Q: The target is a WXG100 family type VII secretion target from Clostridia.

Target sequence: MAKASADSEAIRNFSRQVKQYVTQQETLITKLKSQYSTAGSQWNDLQYQKFGQALGELEKTIKKTAPEFLEYSKKLDTKAKQIDVYLGK

Starting antibody Fv: VH: EVQLVESGGGLVQPGGSLRLSCAASGFDFDVHDMNWVRQAPGKGLEWVGFIDNIFLGETTEYSTSVKGRFTISRDNSKNTLYLQMNSLRAEDTAVYYCARYDSETKSFFWGQGTLVTVSS VL: DIQMTQSPSSLSASVGDRVTITCRASSSSVLLHWYQQKPGKAPKLLIYDADTLQSGVPSRFSGSGSGTDYTLTISSLQPEDFATYYCQQGYFLPTTFGQGTKLEIK

In silico complex, binder last:
Amino acid sequence: MAKASADSEAIRNFSRQVKQYVTQQETLITKLKSQYSTAGSQWNDLQYQKFGQALGELEKTIKKTAPEFLEYSKKLDTKAKQIDVYLGK
Amino acid sequence: EVQLVESGGGLVQPGGSLRLSCAASGFDFDVHDMNWVRQAPGKGLEWVGFIDNIFLGETTEYSTSVKGRFTISRDNSKNTLYLQMNSLRAEDTAVYYCARYDSETKSFFWGQGTLVTVSS
Amino acid sequence: DIQMTQSPSSLSASVGDRVTITCRASSSSVLLHWYQQKPGKAPKLLIYDADTLQSGVPSRFSGSGSGTDYTLTISSLQPEDFATYYCQQGYFLPTTFGQGTKLEIK
């Protein structure tokens, strides 16, 4: 609690990293799904189908957790602002 | 090149039905969530609903203004998105846009729209 | 639902002017985008995630803001910039748009 100005900057940096991670996950899973579909033109056995199911479960998890992580990013930003106000800037 | 081309708009009487199509090309349609957005003449943009990708089971969500009257579907073998509109009302008069959710920007890529006019 | 409130609703300006349009979200941590729309045309993405310029968009367009308050700035207005501008939060369902800002020649 005593070491506040460096702490607020570190908190904002972490908040930014959380937001960046969430947004990049969608980009990466979309690219992977596209490559999975391309592979499916020549490969369509049971293991291919199981991998498609795994990709679907992964995307469900990404979509479920993204709002939670963005809410934590909001809480981190609020905490950093509270520290700045407490210190007078 | 990514393209979205809407069709099927026209004049329809209140209580009538109309089906819109959106032909997609230049991208892997199956892996993208697709949306409908409308714009009443001289008004702003209003989200109508979406249908998610094949990996998520193509589930749908609708705005409260159209739920129960409109149905979104997709035919991935034809790269086509559909909007079935039933029990049309005068306030449904709008240009209807097909829109792809872009996972990189988290925003929409838009078609050119098709006009639906609901009038007696 | 997250409400997006734009200000002003209309604006008159001259070529060469610096123009500022604002958007307020009813919740923080939105992923906010700016679109330009000309009559009879579809919206065109200008800026995504508050401040990232879309490829092919002139550098006179810029975005800023965080939390609930966001700004689109045109640093030196050109004749082709007369259009209606919309903000959008595009991540949380339902996606929602501001009511629009019409930018007209003075």

Nothing here has been made or measured; all structures and binding outcomes are predictions.

Trial 1, numbering each chain sequentially, is VH F55→Y/L56→F with VL Y91→S. VH F55 rests against target K33, Y36 and L55, and VH L56 against E59, K60 and K63. VL Y91 hydrogen-bonds to target E26 and touches A66 and L70. Can this variant out-bind the starting design?

A: No, it is predicted to fall far short, with no reliable pose. Enlarging both CDR-H2 side chains may crowd the target's helix, while serine cannot fill tyrosine's space.

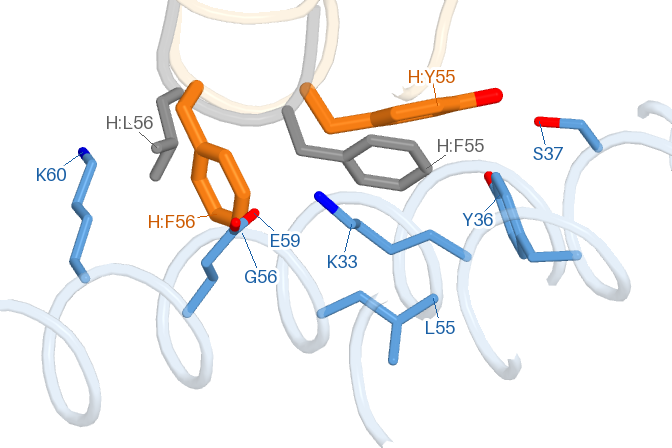
VH F55→Y/L56→F overlaid on the earlier pose near target K33, Y36 and E59, with old side chains gray, new ones orange and target residues blue. Dashes in these pictures mark polar contacts in a single prediction; the text counts only contacts that most of the models share.

Q: Trial 2 is VH L56→N/K106→S with VL Y91→W. VH K106 lies against target T23 and E26, hydrogen-bonding to T23's backbone. Tighter or looser?

A: Much looser, by prediction, and the binder finds no settled position. Serine probably lacks lysine's reach, though any of the mutations could contribute.

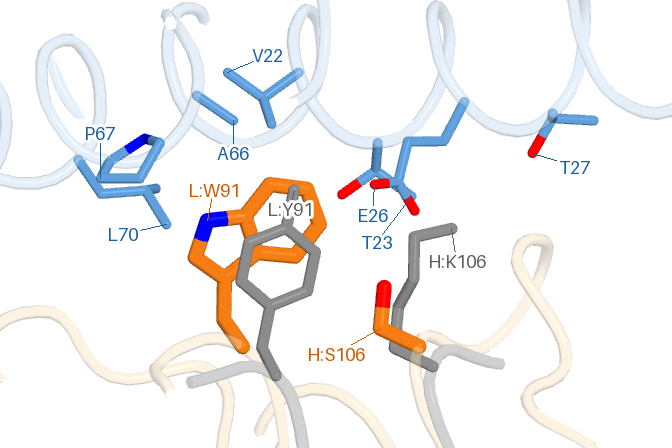
VL Y91→W and VH K106→S near target T23, E26 and L70.

Q: Trial 3 is VH Y101→W with VL S29→L/Y91→W. VH Y101 hydrogen-bonds to target E26; VL S29 grazes L70 and K74. Verdict?

A: Detrimental in the model. VH W101 still bonds to target E26, but VL W91 does not, lying against V22, T23 and L70. VL L29 only brushes K19, and VH S103 loses its hydrogen bond to T30. The larger rings may disturb the polar network around E26.

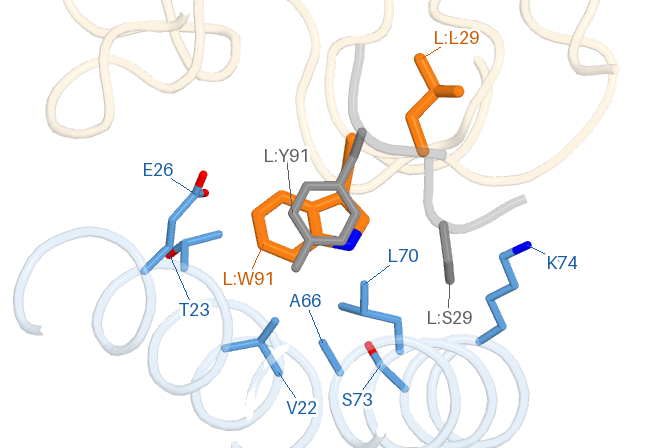
VL Y91→W/S29→L near target V22, E26 and L70.

Q: Trial 4 is VH V31→I/E58→G. VH V31, in CDR-H1, touches target K33 and bonds to it through the backbone; VH E58 has no lasting contact. Can it beat the starting design?

A: Yes, it is predicted to, and becomes the working design. VH I31 keeps the K33 contacts and reaches target S34. VL S27 gains a hydrogen bond to K74, although VH D33 now sits near the like-charged E59. Isoleucine's extra carbon plausibly improves packing, but the glycine's share cannot be separated.

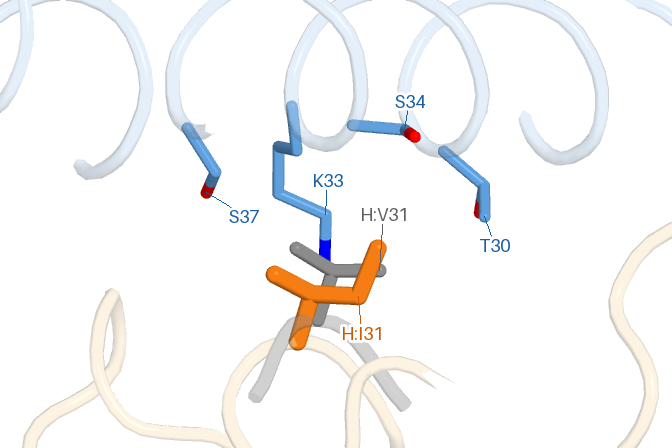
VH V31→I near target K33 and S34.

Q: Trial 5 is VH D52→P with VL S28→L/Y91→N. VH D52 forms a salt bridge with target K63, VL S28 skims K74, and VL Y91 now also touches V22. Tighter or looser?

A: Far looser, the model suggests, with no dependable pose. Proline removes the charge and may distort CDR-H2, while asparagine offers little to a largely nonpolar patch.

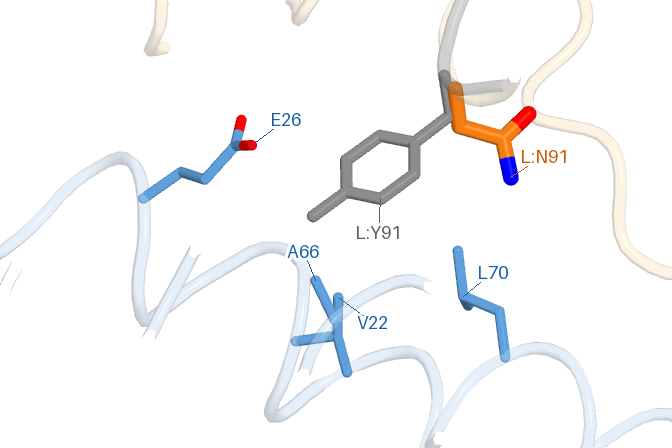
VL Y91→N overlaid on the earlier pose near target V22, E26 and L70.

Q: Trial 6 is VH L56→N with VL L31→I/Y91→W. VL L31, in CDR-L1, sits against target K19 and T23. Verdict?

A: Computed to be detrimental. VH N56 hydrogen-bonds to target E59 but gives up leucine's packing, VL I31 keeps only K19, and VL W91 again misses the E26 bond. A new salt bridge from VH K106 to E26 apparently does not compensate.

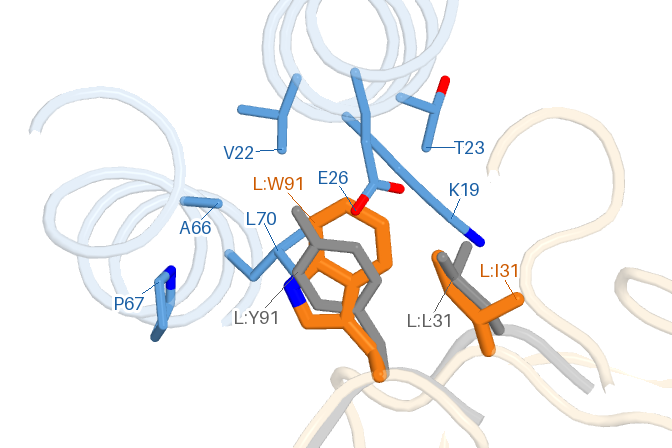
VL Y91→W/L31→I near target K19, T23 and E26.

Q: Trial 7 is VH N53→E/F55→H/E104→Q. VH N53 hydrogen-bonds to target E59, VH F55 lies by Y36, and VH E104 pairs with target K31. Can it out-bind the working design?

A: No, predicted binding drops sharply and the pose is uncertain. Glutamate would face the negative E59, histidine is more polar than phenylalanine, and glutamine forfeits a salt bridge.

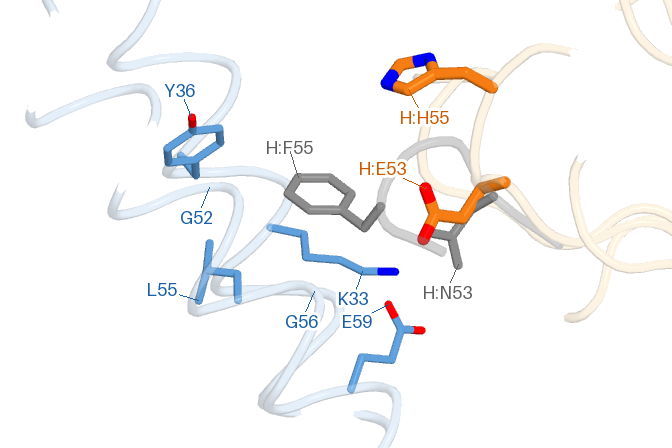
VH F55→H/N53→E overlaid on the earlier pose near target K33, Y36 and E59.

Q: Trial 8 is VH F55→Y/L56→H/Y101→E, changing the CDR-H2 pair along target K33 to K63 and a hydrogen-bond partner of E26. Tighter or looser?

A: Expected to be much looser, without a convincing pose. VH E101 would likely repel target E26, and polar rings may suit the CDR-H2 contact poorly.

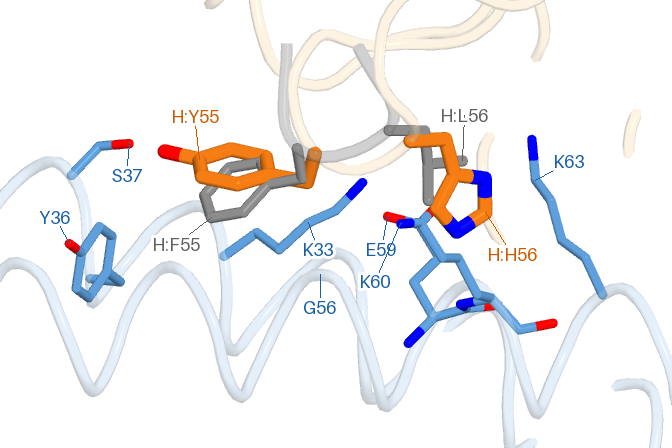
VH F55→Y/L56→H overlaid on the earlier pose near target Y36, E59 and K60.

Q: Trial 9 is VH L56→N/S103→F with VL Y91→W. VH S103, in CDR-H3, nestles against target E26 and T30 and hydrogen-bonds to T27 and T30. Verdict?

A: Strongly detrimental by prediction; no clear pose emerges. The other two mutations still allow a pose in trial 6, so suspicion falls on phenylalanine's bulk.

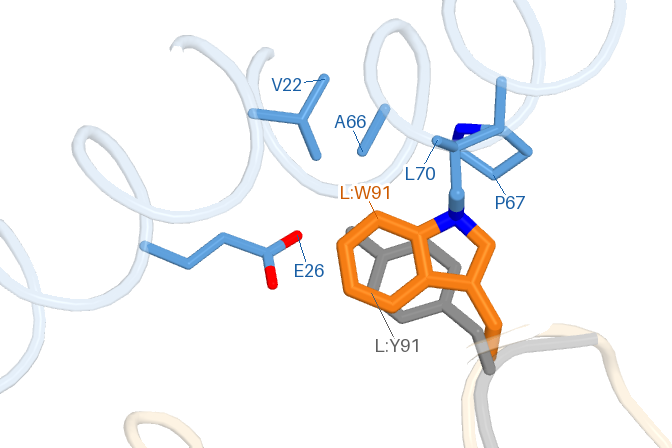
VL Y91→W near target V22, E26 and L70.

Q: Trial 10 is VL S27→G/S28→R/S29→T. VL S27 hydrogen-bonds to target K74, which the other two serines lightly touch. Can it surpass the working design?

A: No, it falls short in the model. None of the new residues holds a contact, and VH S103 loses its bond to target T30. Glycine has no hydroxyl to offer K74, and arginine may be unwelcome beside a lysine.

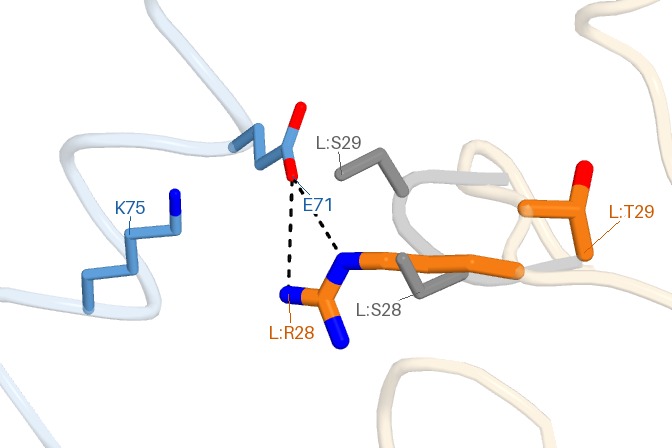
VL S28→R/S29→T near target E71 and K75, with the old binder overlaid on the new pose.

Q: Trial 11 is VH F50→I with VL L31→V/Y91→R. VH F50 just brushes target K63; the VL residues cover the region of K19, V22 and L70. Tighter or looser?

A: Predicted to be far looser, with no trustworthy placement. Arginine could in principle pair with target E26, but may put a charge against nonpolar V22, A66 and L70. The smaller side chains may also leave gaps.

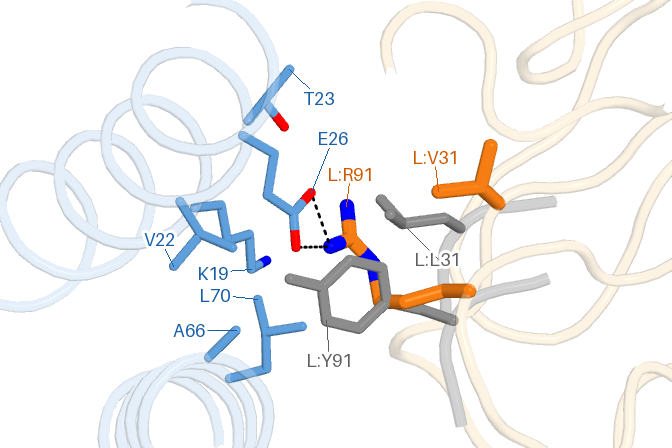
VL Y91→R/L31→V near target K19, V22 and L70.

Q: Trial 12 is VH N53→L/S103→Y with VL S28→Q. The old residues respectively bond to target E59, bond to T27 and T30, and graze K74. Verdict?

A: Heavily detrimental in the prediction, leaving the pose unresolved. Leucine's side chain cannot hydrogen-bond to E59, and another aromatic ring at VH 103 may be too large.

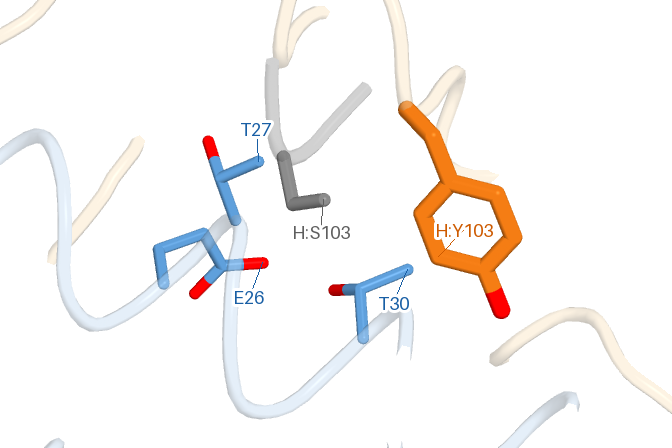
VH S103→Y near target E26, T27 and T30.

Q: Trial 13 is VH H32→Y/S103→L/K106→R. VH H32 skims target T30, VH S103 bonds to T27 and T30, and VH K106 bonds to T23 and T27. Can this one out-bind the working design?

A: Yes, by prediction it can, and it becomes the working design. The pose shifts: VH L103 lies against target E26 and K63, and VH R106 forms a salt bridge with E26 and touches L70. VH Y32 still only skims T30, and VL Y91 moves to P67. The hydrogen bonds from VH Y101 to E26 and VL S27 to K74 disappear. Leucine may fit where rigid rings do not, with arginine anchoring the new arrangement, but no mutation is isolated.

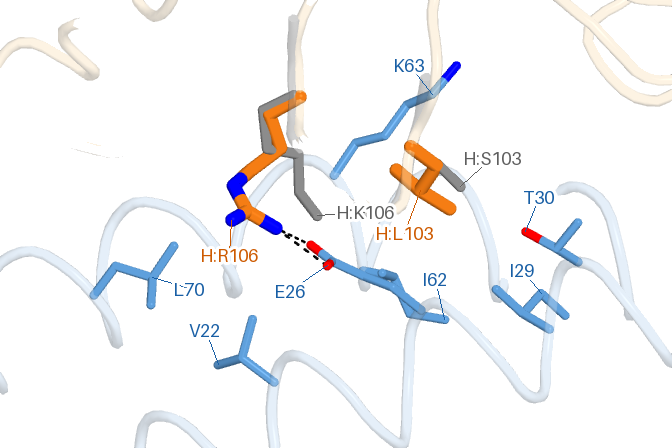
VH S103→L/K106→R near target E26, K63 and L70, with the old binder overlaid on the new pose.

Q: Trial 14 is VH I31→Q/Y101→F with VL D51→N. VH I31 touches target K33 and S34, VH Y101 now only grazes K63, and VL D51 has no steady partner. Tighter or looser?

A: Looser, as modelled. VH Q31 adds a hydrogen bond to target K33's backbone but loses S34, while the other positions' contacts are unchanged. Nonpolar packing may be worth more here than an extra polar bond.

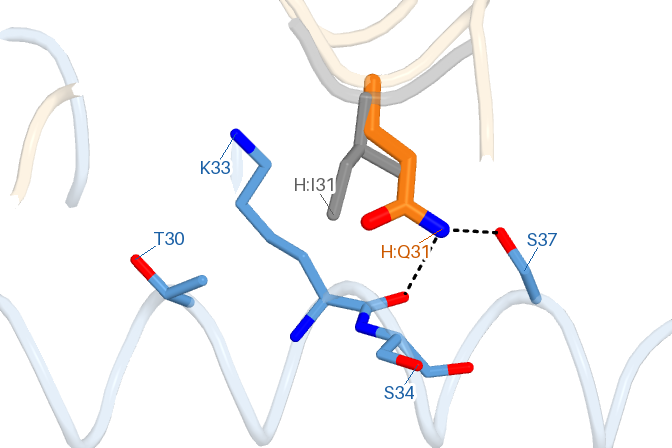
VH I31→Q near target K33 and S34.

Q: Trial 15 is VH R106→K with VL L31→I. VH R106 meets target E26 and L70, and VL L31 now rests on P67. Verdict?

A: Predicted to be strongly detrimental. VH K106 keeps the salt bridge and the L70 contact, and VL I31 moves from P67 to L70. Those contacts do not explain so large a drop, though arginine's broader charged group may hold E26 better in this pose.

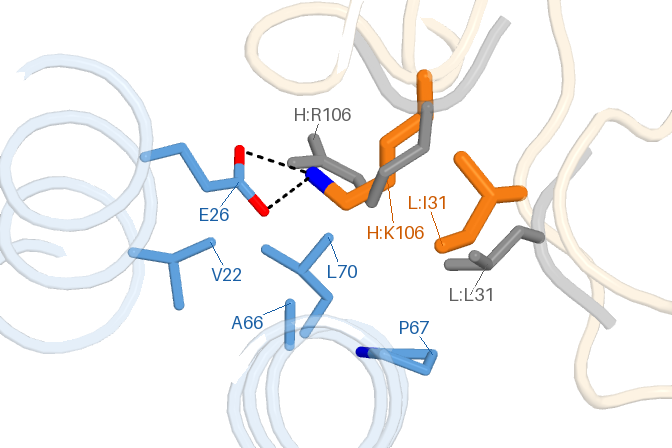
VH R106→K and VL L31→I near target E26, P67 and L70.

Q: Trial 16 is VL V30→A/L31→I/Y91→M. VL V30 lightly touches target E71 and K74; the other two rest on P67. Can it outdo the working design?

A: Yes, the model favors it, making it the working design. VL A30 settles against target L70 and E71, with a backbone hydrogen bond to E71. VL I31 spans P67 and L70, and VL M91 spans P67 and E71. Smaller or more flexible side chains probably let VL approach this helix more closely. The presence of VL I31 here also hints that the lysine is the liability in trial 15.

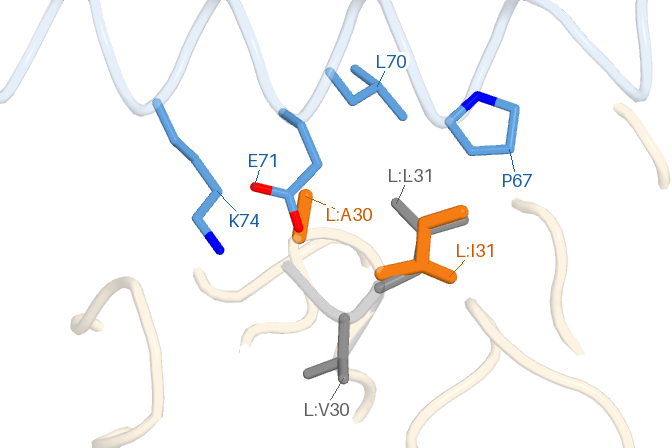
VL V30→A/L31→I near target P67, L70 and E71, with the old binder overlaid on the new pose.

Q: Trial 17 is VH F55→N with VL S29→L/D49→L. VH F55 covers target K33, Y36, G52 and L55; VL S29 brushes E71, and VL D49 brushes L70. Tighter or looser?

A: Much looser in the prediction, with no stable placement. Losing the phenyl ring is the likeliest cause, since small, polar asparagine cannot cover that surface.

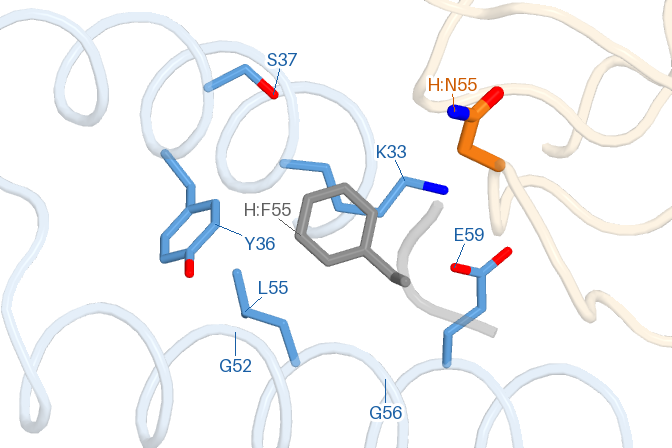
VH F55→N overlaid on the earlier pose near target K33, Y36 and L55.

Q: Trial 18 is VH Y32→F/N53→T. VH Y32 grazes target T30, and VH N53 hydrogen-bonds to E59. Verdict?

A: Very detrimental, as computed. VH F32 has no lasting contact, and VH T53 only brushes target K33 and E59. VH E104 loses its hold on T27, and VL A30 on L70. Threonine seems too short to keep the E59 bond, though the missing tyrosine hydroxyl may matter too.

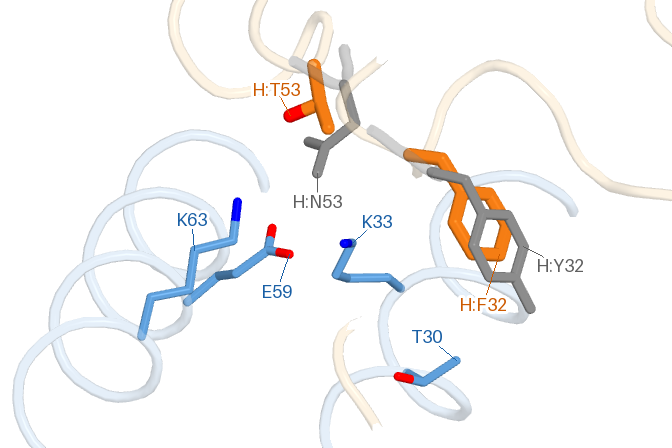
VH N53→T/Y32→F near target T30, K33 and E59.

Q: Which design comes out best overall?

A: The one from trial 16, carrying VH V31→I/H32→Y/E58→G/S103→L/K106→R and VL V30→A/L31→I/Y91→M. It is predicted to bind far better than the start, with moderate confidence in its interface.

Final sequences: VH: EVQLVESGGGLVQPGGSLRLSCAASGFDFDIYDMNWVRQAPGKGLEWVGFIDNIFLGGTTEYSTSVKGRFTISRDNSKNTLYLQMNSLRAEDTAVYYCARYDLETRSFFWGQGTLVTVSS VL: DIQMTQSPSSLSASVGDRVTITCRASSSSAILHWYQQKPGKAPKLLIYDADTLQSGVPSRFSGSGSGTDYTLTISSLQPEDFATYYCQQGMFLPTTFGQGTKLEIK

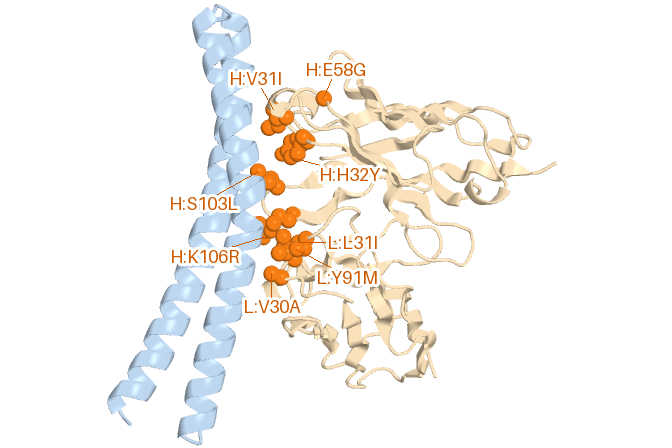
The final complex, target pale blue and binder pale orange, with side chains that differ from the start as orange spheres.

Q: What does this target want from a binder?

A: The predictions favor nonpolar packing along its helices, secured by well-placed polar bonds. In CDR-H1 and CDR-H2, that means VH I31 against target K33 and S34, VH F55 over Y36 and L55, and VH L56 along G56 to K60. VH N53 supplies a hydrogen bond to E59, and VH D33 a salt bridge to K63.

In CDR-H3, they favor leucine at VH 103 between target E26 and K63, VH E104 bonding to T27, and arginine at VH 106 pairing with E26. Target P67, L70 and E71 suit a small residue at VL 30 and aliphatic or flexible nonpolar ones at VL 31 and 91.

They argue against replacing VH N53, F55 or L56, aromatic rings at VH 103, tryptophan or polar substitutes at VL 91, and new acidic residues facing target E26 or E59. Because every trial combines mutations, these preferences are inferred from groups of changes.